Side-chain swaps in a nanobody against a thiol-disulfide isomerase/thioredoxin

The target is a thiol-disulfide isomerase/thioredoxin from the Terrabacteria group, possibly one domain of the full protein: MNTQPSDRHRLPVHGEMPSFTRATGWLNSLPLTAEGLRGKVVLVNFWTYTCINWMRQLPYLRAWAARYTNQGLVVVGVHTPEFGFEADLDNVVRAVRELKVEYPVAIDSDYATWSAFGNHYWPALYFGDADGLIRQRHFGEGKYEVSEQVIQYLLTEGGSTEVKSSGVV

The starting nanobody, numbered sequentially rather than by an antibody scheme, is: EVQLVESGGGLVQPGGSLRLSCAASGYDISENPVGWYRQAPGKGREFVAAIIFNGMTFYADSVKGRFTISRDNSKNTVYLQMNSLRAEDTAVYYCAAKSEGGRGSEYWGQGTQVTVSS

Modelled complex:
């Protein structure tokens, strides 16, 4: 191992983060590409506007977007409907405005992005590092302190342009 | 177990009004969405209206301005006020709730018939 034997990566790699190329529309942003997201920490949130568990999560998503965007965090809400009326784009637009969702939203009414991530839950969080690798997953509401610590860790890891070979080998 | 019981249907003349009720048990309507759907003869089930946790309401274009969804959280009951009824509104009306057990599954009531006829 390198320096500090316990300095191995603290967060495992769960695989490569799928791109959003299959999104059928975007709110609050132009389409986000894998190239455009490289170098950023990407927090992906699967949600639907009827879900109270997501509504309880929303204040944290909003706060993290506000606090960490200038440090390289991008929050992407992937709206995947549970009921048919939730798939109507006008209804999603109204919900985004009323609930004051200001971070980018990818429309996933055909479940393509959901399936690419292998997701099964509302709400769900996927934490992508600067290299586009999934480093943490969280399902359901709660554990917000842990999630914020993951964001901070990944931002520090990705913001270092001086990733040095530690002198310890 | 989730149970939904619709009531208030009947026969009404064009231009008339009806108020439907959906009494829920095992399902907290103050936190979870409730929708109204309808099925006319020879057609599939069609979305009519929904109300969600924060009181936001959603309507099909065909009923906007004529139908109003509302709820009474203390009675765990959702209402559909239907005004200016037309022959095209003739259908069985169902309320629907989310299934706890799976993606895309819904609980349905037995339905209540609304017939608009001169």
């Amino acid at each position: 191992m390198n320096t500090q034997p316990s300095d191995r990566h603290r967060l495992p790699v769960h695989g490569e983060m799928p791109s959003f190329t299959r999104a059928t529309g975007w709110l609050n942003s132009l389409p986000l590409t894998a190239e455009g997201l490289r170098g950023k920490v990407v927090l992906v949130n699967f949600w639907t506007y009827t879900c109270i568990n997501w509504m309880r999560q929303l204040p944290y998503l909003r706060a993290w977007a506000a606090r960490y965007t200038n440090q390289g965090l991008v929050v992407v809400g992937v709206h995947t409907p549970e009921f048919g009326f939730e798939a109507d784009l006008d209804n999603v637009v109204r919900a985004v405005r009323e609930l004051k969702v200001e971070y980018p939203v990818a429309i996933d009414s055909d479940y393509a992005t959901w399936s690419a991530f292998g997701n099964h839950y509302w709400p769900a969080l996927y934490f992508g590092d600067a290299d586009g690798l999934i480093r943490q997953r969280h399902f359901g509401e709660g554990k917000y302190e842990v999630s914020e610590q993951v964001i901070q860790y990944l931002l520090t890891e990705g913001g270092s342009t001086e990733v040095k070979s530690s002198g310890v080998v | 177990e989730v149970q939904l019981v619709e009531s208030g249907g009947g026969l009404v003349q064009p231009g008339g009004s009806l108020r439907l009720s959906c009494a829920a048990s095992g399902y907290d309507i103050s936190e979870n969405p409730v929708g109204w759907y309808r099925q006319a003869p020879g057609k599939g089930r069609e979305f009519v209206a929904a109300i969600i946790f924060n009181g936001m309401t959603f309507y099909a274009d065909s009923v906007k301005g004529r139908f109003t969804i509302s709820r009474d959280n203390s009675k765990n009951t959702v209402y559909l006020q239907m005004n200016s009824l037309r022959a095209e509104d003739t259908a069985v009306y169902y309320c629907a709730a989310k299934s706890e057990g799976g993606r895309g599954s819904e609980y349905w009531g037995q339905g209540t018939q609304v017939t608009v006829s001169s």

Every structure and outcome here reflects a model's prediction of the interface, not a laboratory measurement.

The starting nanobody is the first reference, the design to beat. What does the CDR3 swap E106W do?

Result: Predicted binding is much stronger. The binder's Glu106 rests on the target's Phe83 alone, whereas Trp106 covers both Phe83 and Phe85. A broad aromatic ring probably suits this nonpolar patch better than a carboxylate does. Elsewhere, binder Met56 gains target Ala95 and binder Pro33 loses Phe83. This candidate becomes the reference.

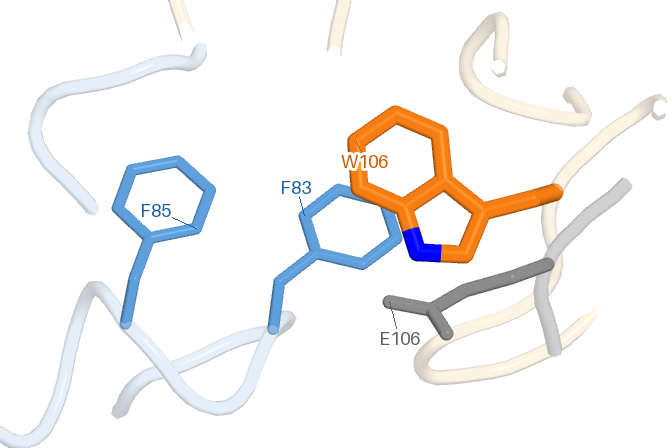
E106W beside target Phe83 and Phe85, with the old side chain in gray, the new one in orange and target residues in blue. Dashes in these pictures mark polar contacts in a single prediction; the discussion ignores those that don't recur across predictions.

How does E31V/R103Y/W106Y compare, with one swap in CDR1 and two in CDR3?

Result: Predicted binding is sharply reduced. Binder Val31 keeps its contact with target Ile52 but cannot form Glu31's salt bridge to Arg56. Tyr103 leaves the target's Trp122 for Pro81, Glu82 and Gly84, retaining Tyr111. Tyr106 keeps Phe83 and hydrogen-bonds to the Gly84 backbone, but gives up Phe85. Any of these changes could contribute, and the reference stands.

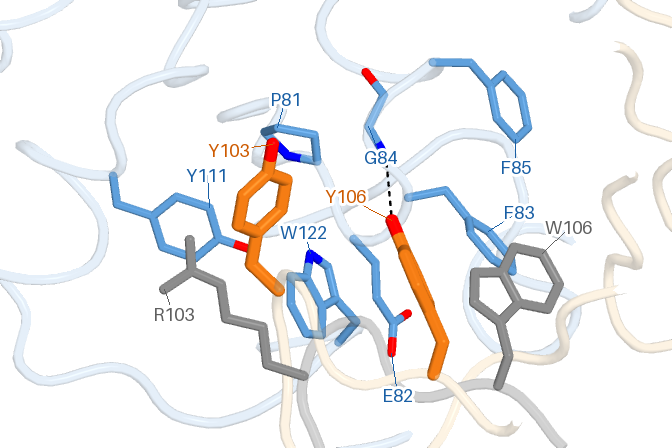
R103Y and W106Y among target Pro81, Glu82, Phe83, Gly84, Phe85, Tyr111 and Trp122.

What follows from G101N, in CDR3?

Result: Predicted binding is improved. Neither Gly101 nor Asn101 touches the target steadily, so contacts do not explain the gain. Replacing a flexible glycine may favor a useful loop shape. Asn101 joins Trp106 in the reference.

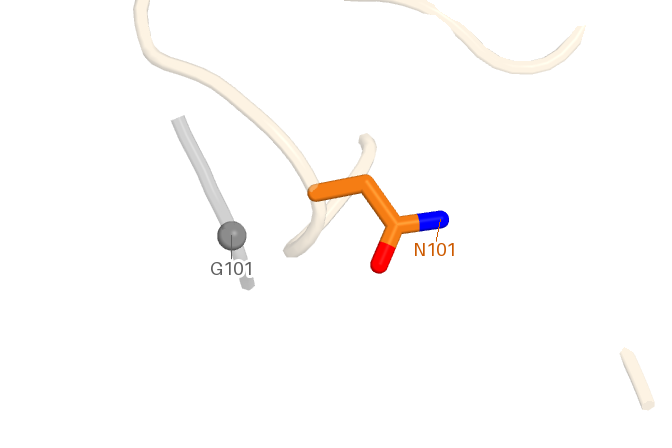
G101N, with no target residue near enough to be drawn.

How does P33T/F58Y/G104R fare, with a swap in each CDR?

Result: This candidate has far weaker predicted binding. Binder Pro33 sits against target Thr50, while Thr33 only grazes Thr50 and Phe85. Tyr58 keeps the same neighbors as Phe58. Arg104 leans on target Glu82, which Gly104 merely brushes, and binder Arg103 loses target Trp122. This comparison cannot separate the three swaps, and none is kept.

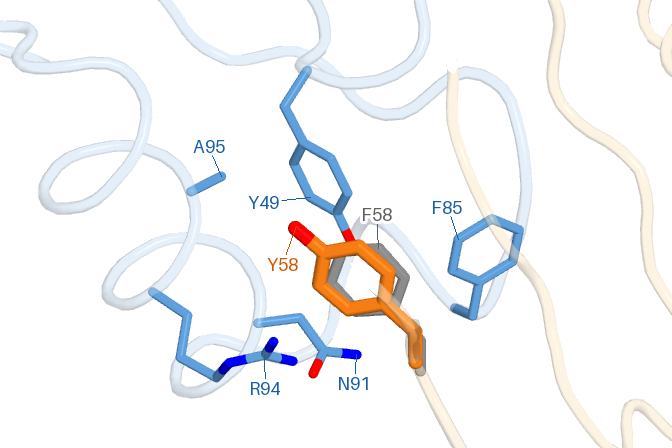
F58Y with target Tyr49, Phe85, Asn91, Arg94 and Ala95.

What about the CDR2 swap F58Y alone?

Result: Predicted binding is again much weaker, so this swap suffices for a large loss. Both rings lie against the target's Tyr49, Phe85, Asn91 and Arg94, and the contacts reveal no cause. The added hydroxyl may crowd the site or be buried without a hydrogen-bond partner. Phe58 stays.

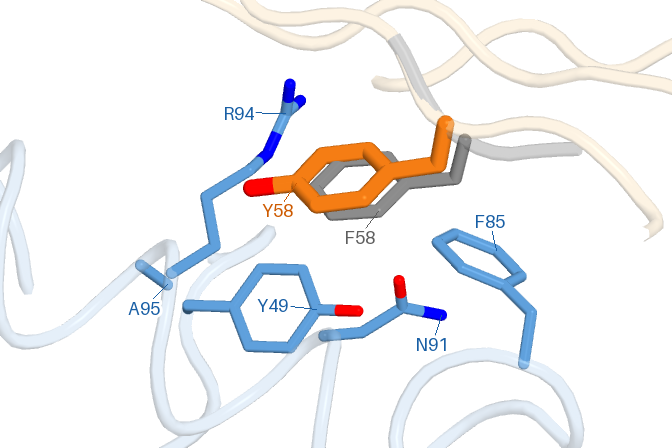
F58Y on its own, beside target Tyr49, Phe85, Asn91, Arg94 and Ala95.

What is the effect of G102F, in CDR3?

Result: Predicted binding is essentially unchanged. Neither residue makes lasting contact with the target, so the new ring apparently has no surface to cover. The reference keeps Gly102.

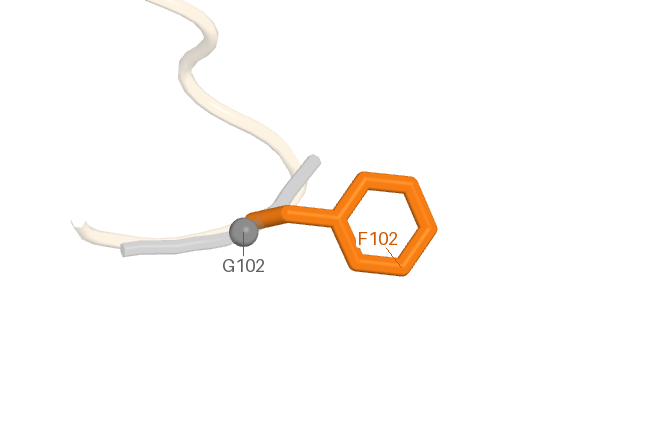
G102F, with no target residue within drawing range.

What happens with F53Y/T57R/G102F, which adds two CDR2 swaps to that one?

Result: Predicted binding stays about level with the reference. Binder Phe53 contacts the target's Thr50, Ile52, Met55 and Leu99. Tyr53 keeps the first three, loses Leu99 and hydrogen-bonds to the Tyr49 backbone, perhaps an even trade. Arg57 preserves Thr57's backbone hydrogen bond to target Arg94, and Phe102 still finds no steady partner. The candidate is not adopted.

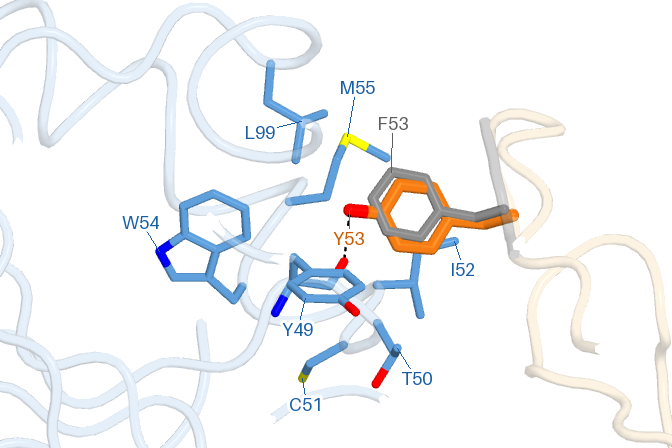
F53Y near target Tyr49, Thr50, Ile52, Met55 and Leu99.

And T57R by itself?

Result: There is little change in predicted binding. Binder position 57 bonds to target Arg94 through its main chain, which threonine and arginine share. That probably explains why the side chain matters so little. Thr57 remains.

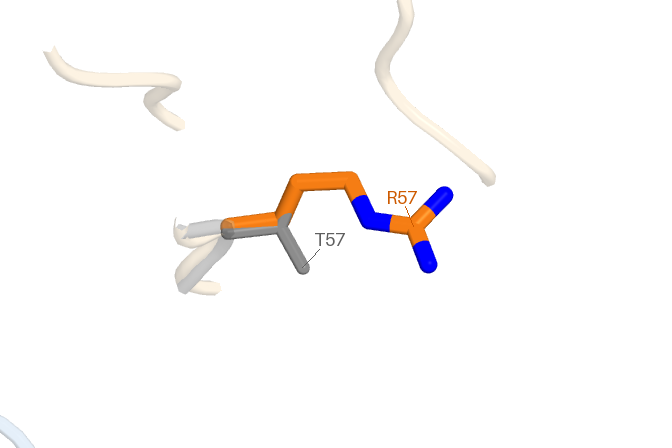
T57R, shown without target residues because none is close enough.

What does G104R do on its own?

Result: Predicted binding is reduced. Binder Gly104 only skims the target's Glu82 and Phe83. Arg104 makes a backbone hydrogen bond to Glu82, and both rests on and hydrogen-bonds to Tyr111. These added contacts do not explain the loss, although fitting in a long side chain might strain CDR3. The swap is dropped.

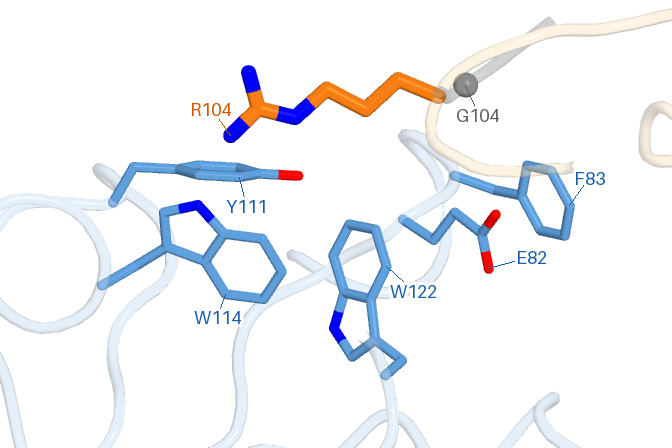
G104R with target Glu82, Phe83, Tyr111, Trp114 and Trp122.

How does the neighboring swap R103M compare?

Result: Predicted binding is about the same. In the reference, binder Arg103 lies against the target's His120 and Trp122 and hydrogen-bonds to the His120 backbone. Met103 instead contacts Trp114 and Trp122. Nonpolar contact may make up for the lost bond, and a positive charge seems dispensable here. The reference retains Arg103.

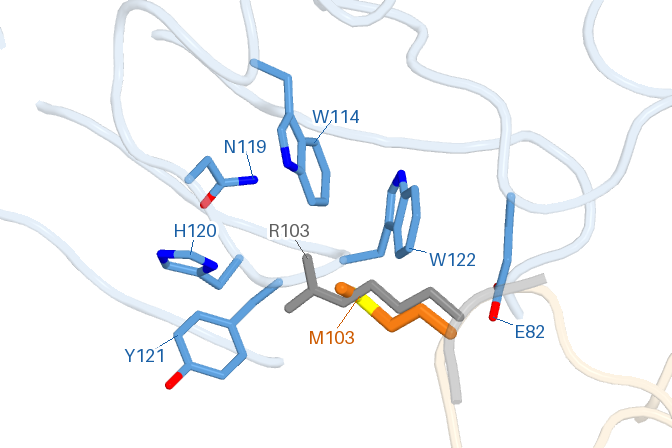
R103M near target Trp114, His120 and Trp122.

What comes of P33S/F58W/W106L, spread over the three CDRs?

Result: Predicted binding is greatly reduced. The model cannot place this candidate on the target with confidence, so its contacts cannot be read. In the reference, binder Pro33 meets target Thr50, while Phe58 and Trp106 share target Phe85. Disturbing all three may remove too much support, but no single swap can be blamed. All are discarded.

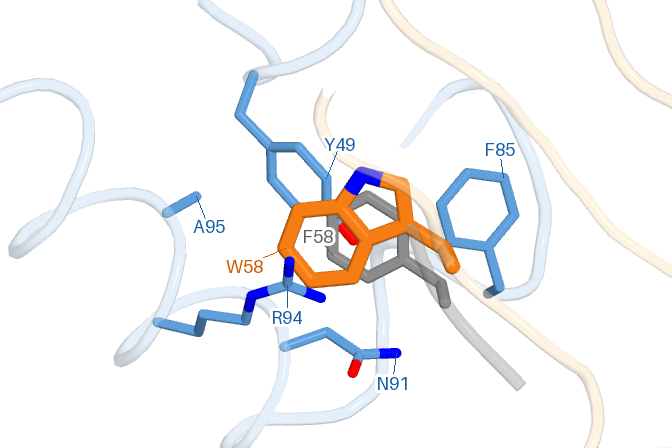
F58W with target Tyr49, Phe85, Asn91, Arg94 and Ala95.

How does M56Y, in CDR2, fare?

Result: Predicted binding is far weaker. Binder Met56 lies along a target helix, touching Arg94, Ala95 and Glu98. Tyr56 hydrogen-bonds to Glu98 and rests against it, but loses the other two. A flexible, nonpolar chain seems to follow this surface better than a rigid ring. Met56 stays.

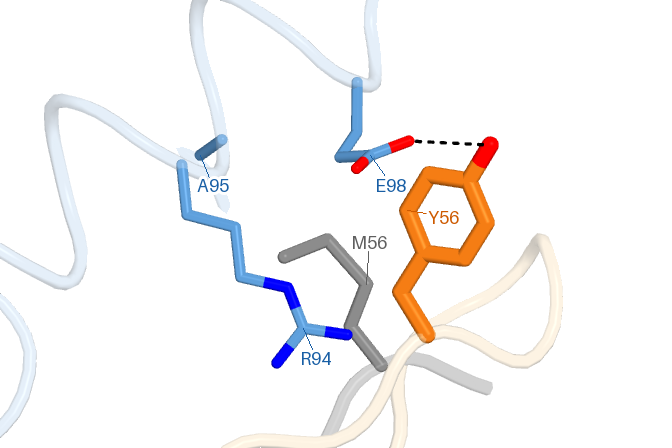
M56Y beside target Arg94, Ala95 and Glu98.

What does F58R do in the same loop?

Result: Predicted binding drops steeply. Binder Arg58 keeps the phenylalanine's neighbors, adding a hydrogen bond to the target's Asn91 backbone and a salt bridge to Glu98. However, it puts a positive charge near target Arg94. Binder Met56 also loses Arg94 and Ala95, and Thr57 loses its backbone bond. Together with F58Y, this suggests that the site favors a wholly nonpolar ring. Phe58 is kept.

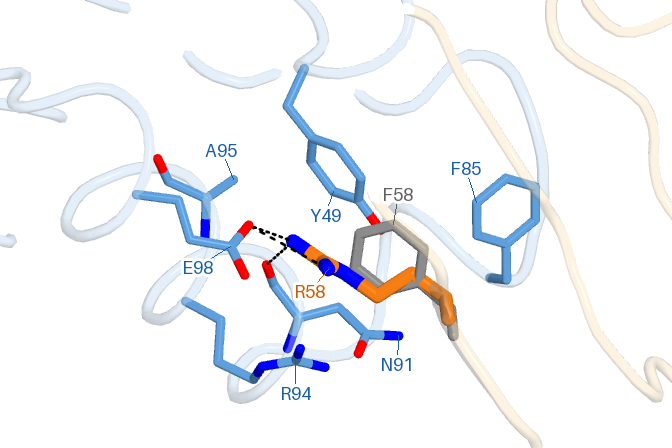
F58R among target Tyr49, Phe85, Asn91, Arg94, Ala95 and Glu98.

Back in CDR3, what is the effect of G104T?

Result: Much weaker binding is predicted. Binder Thr104 makes only glancing contact with the target's Glu82 and Trp122, and binder Arg103 loses Trp122. Threonine branches close to the backbone and may resist a loop shape that glycine allows. The reference is unaltered.

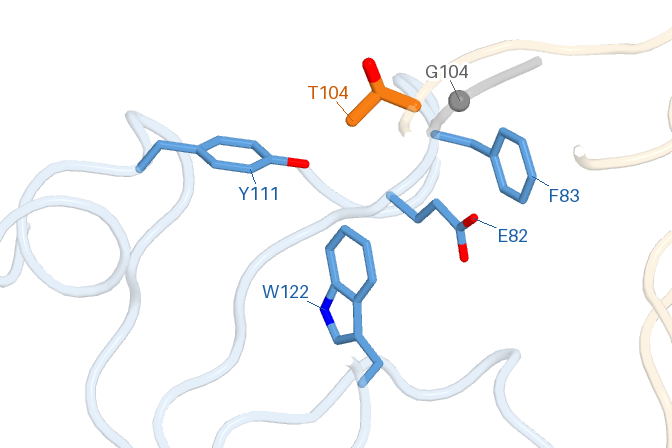
G104T near target Glu82, Phe83, Tyr111 and Trp122.

How does F53Y/S99G/G104N compare, with one swap in CDR2 and two in CDR3?

Result: Predicted binding is stronger. Binder Tyr53 again trades target Leu99 for a hydrogen bond to the Tyr49 backbone. Position 99 of the binder has no steady contact as serine or glycine. Asn104 forms a backbone-to-backbone hydrogen bond with target Glu82. Binder Arg103 loses Trp122 here too, so that loss alone is unlikely to explain G104T. The earlier neutral candidate containing F53Y hints that the CDR3 swaps matter, but none is isolated. All three enter the reference.

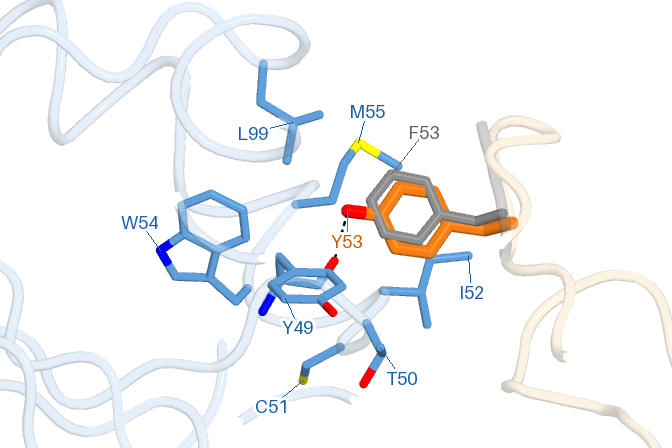
F53Y beside target Tyr49, Thr50, Ile52, Met55 and Leu99.

What does N104H do to this reference?

Result: Predicted binding is sharply reduced. Binder His104 lies against target Trp122 and lacks Asn104's backbone bond to Glu82, while binder Arg103 loses target Tyr111. Asparagine, like glycine, readily adopts backbone angles that are awkward for most residues, which could explain why arginine, threonine and histidine all fare poorly here. Asn104 stays.

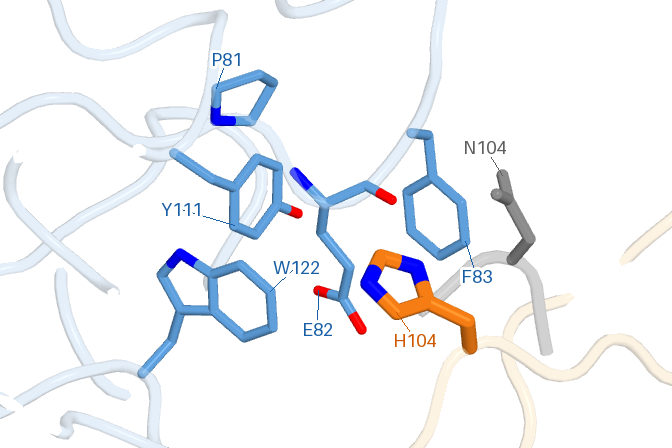
N104H, with the previous binder laid onto the new pose, near target Pro81, Glu82, Phe83, Tyr111 and Trp122.

The best design overall carries F53Y/S99G/G101N/G104N/E106W, with a confidently modelled interface and far stronger predicted binding than the starting nanobody: EVQLVESGGGLVQPGGSLRLSCAASGYDISENPVGWYRQAPGKGREFVAAIIYNGMTFYADSVKGRFTISRDNSKNTVYLQMNSLRAEDTAVYYCAAKGENGRNSWYWGQGTQVTVSS

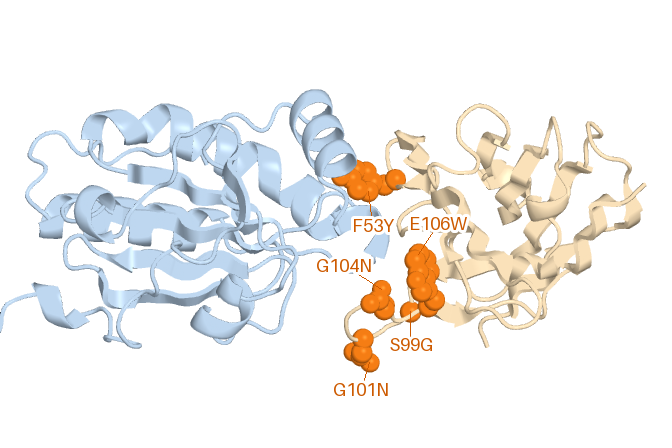
The final complex, with the target in pale blue, the binder in pale orange and side chains that differ from the start as orange spheres.

For this target, the predictions favor nonpolar cover over its Phe83 and Phe85. The binder's Trp106 spans both, and Phe58 meets Phe85 alongside target Tyr49, Asn91 and Arg94. They also favor flexible Met56 against the helix bearing Arg94, Ala95 and Glu98. Binder position 53 appears to accept phenylalanine or tyrosine. In CDR3, asparagine is preferred to glycine at 101, and 104 does best as asparagine or glycine. Binder positions 57, 102 and 103 tolerate the single swaps tried.

The final model also retains salt bridges from binder Glu31 to target Arg56 and from binder Lys98 to target Glu82. Binder Pro33 and Ile52 rest on target Thr50, and binder Phe47 and Ala50 on Phe85, though none of these is tested alone.

The predictions argue against a hydroxyl or positive charge at binder position 58, tyrosine at 56, glutamate at 106, and arginine, threonine or histidine at 104. They give little reason to trade a well-fitting nonpolar side chain for an extra hydrogen bond or salt bridge.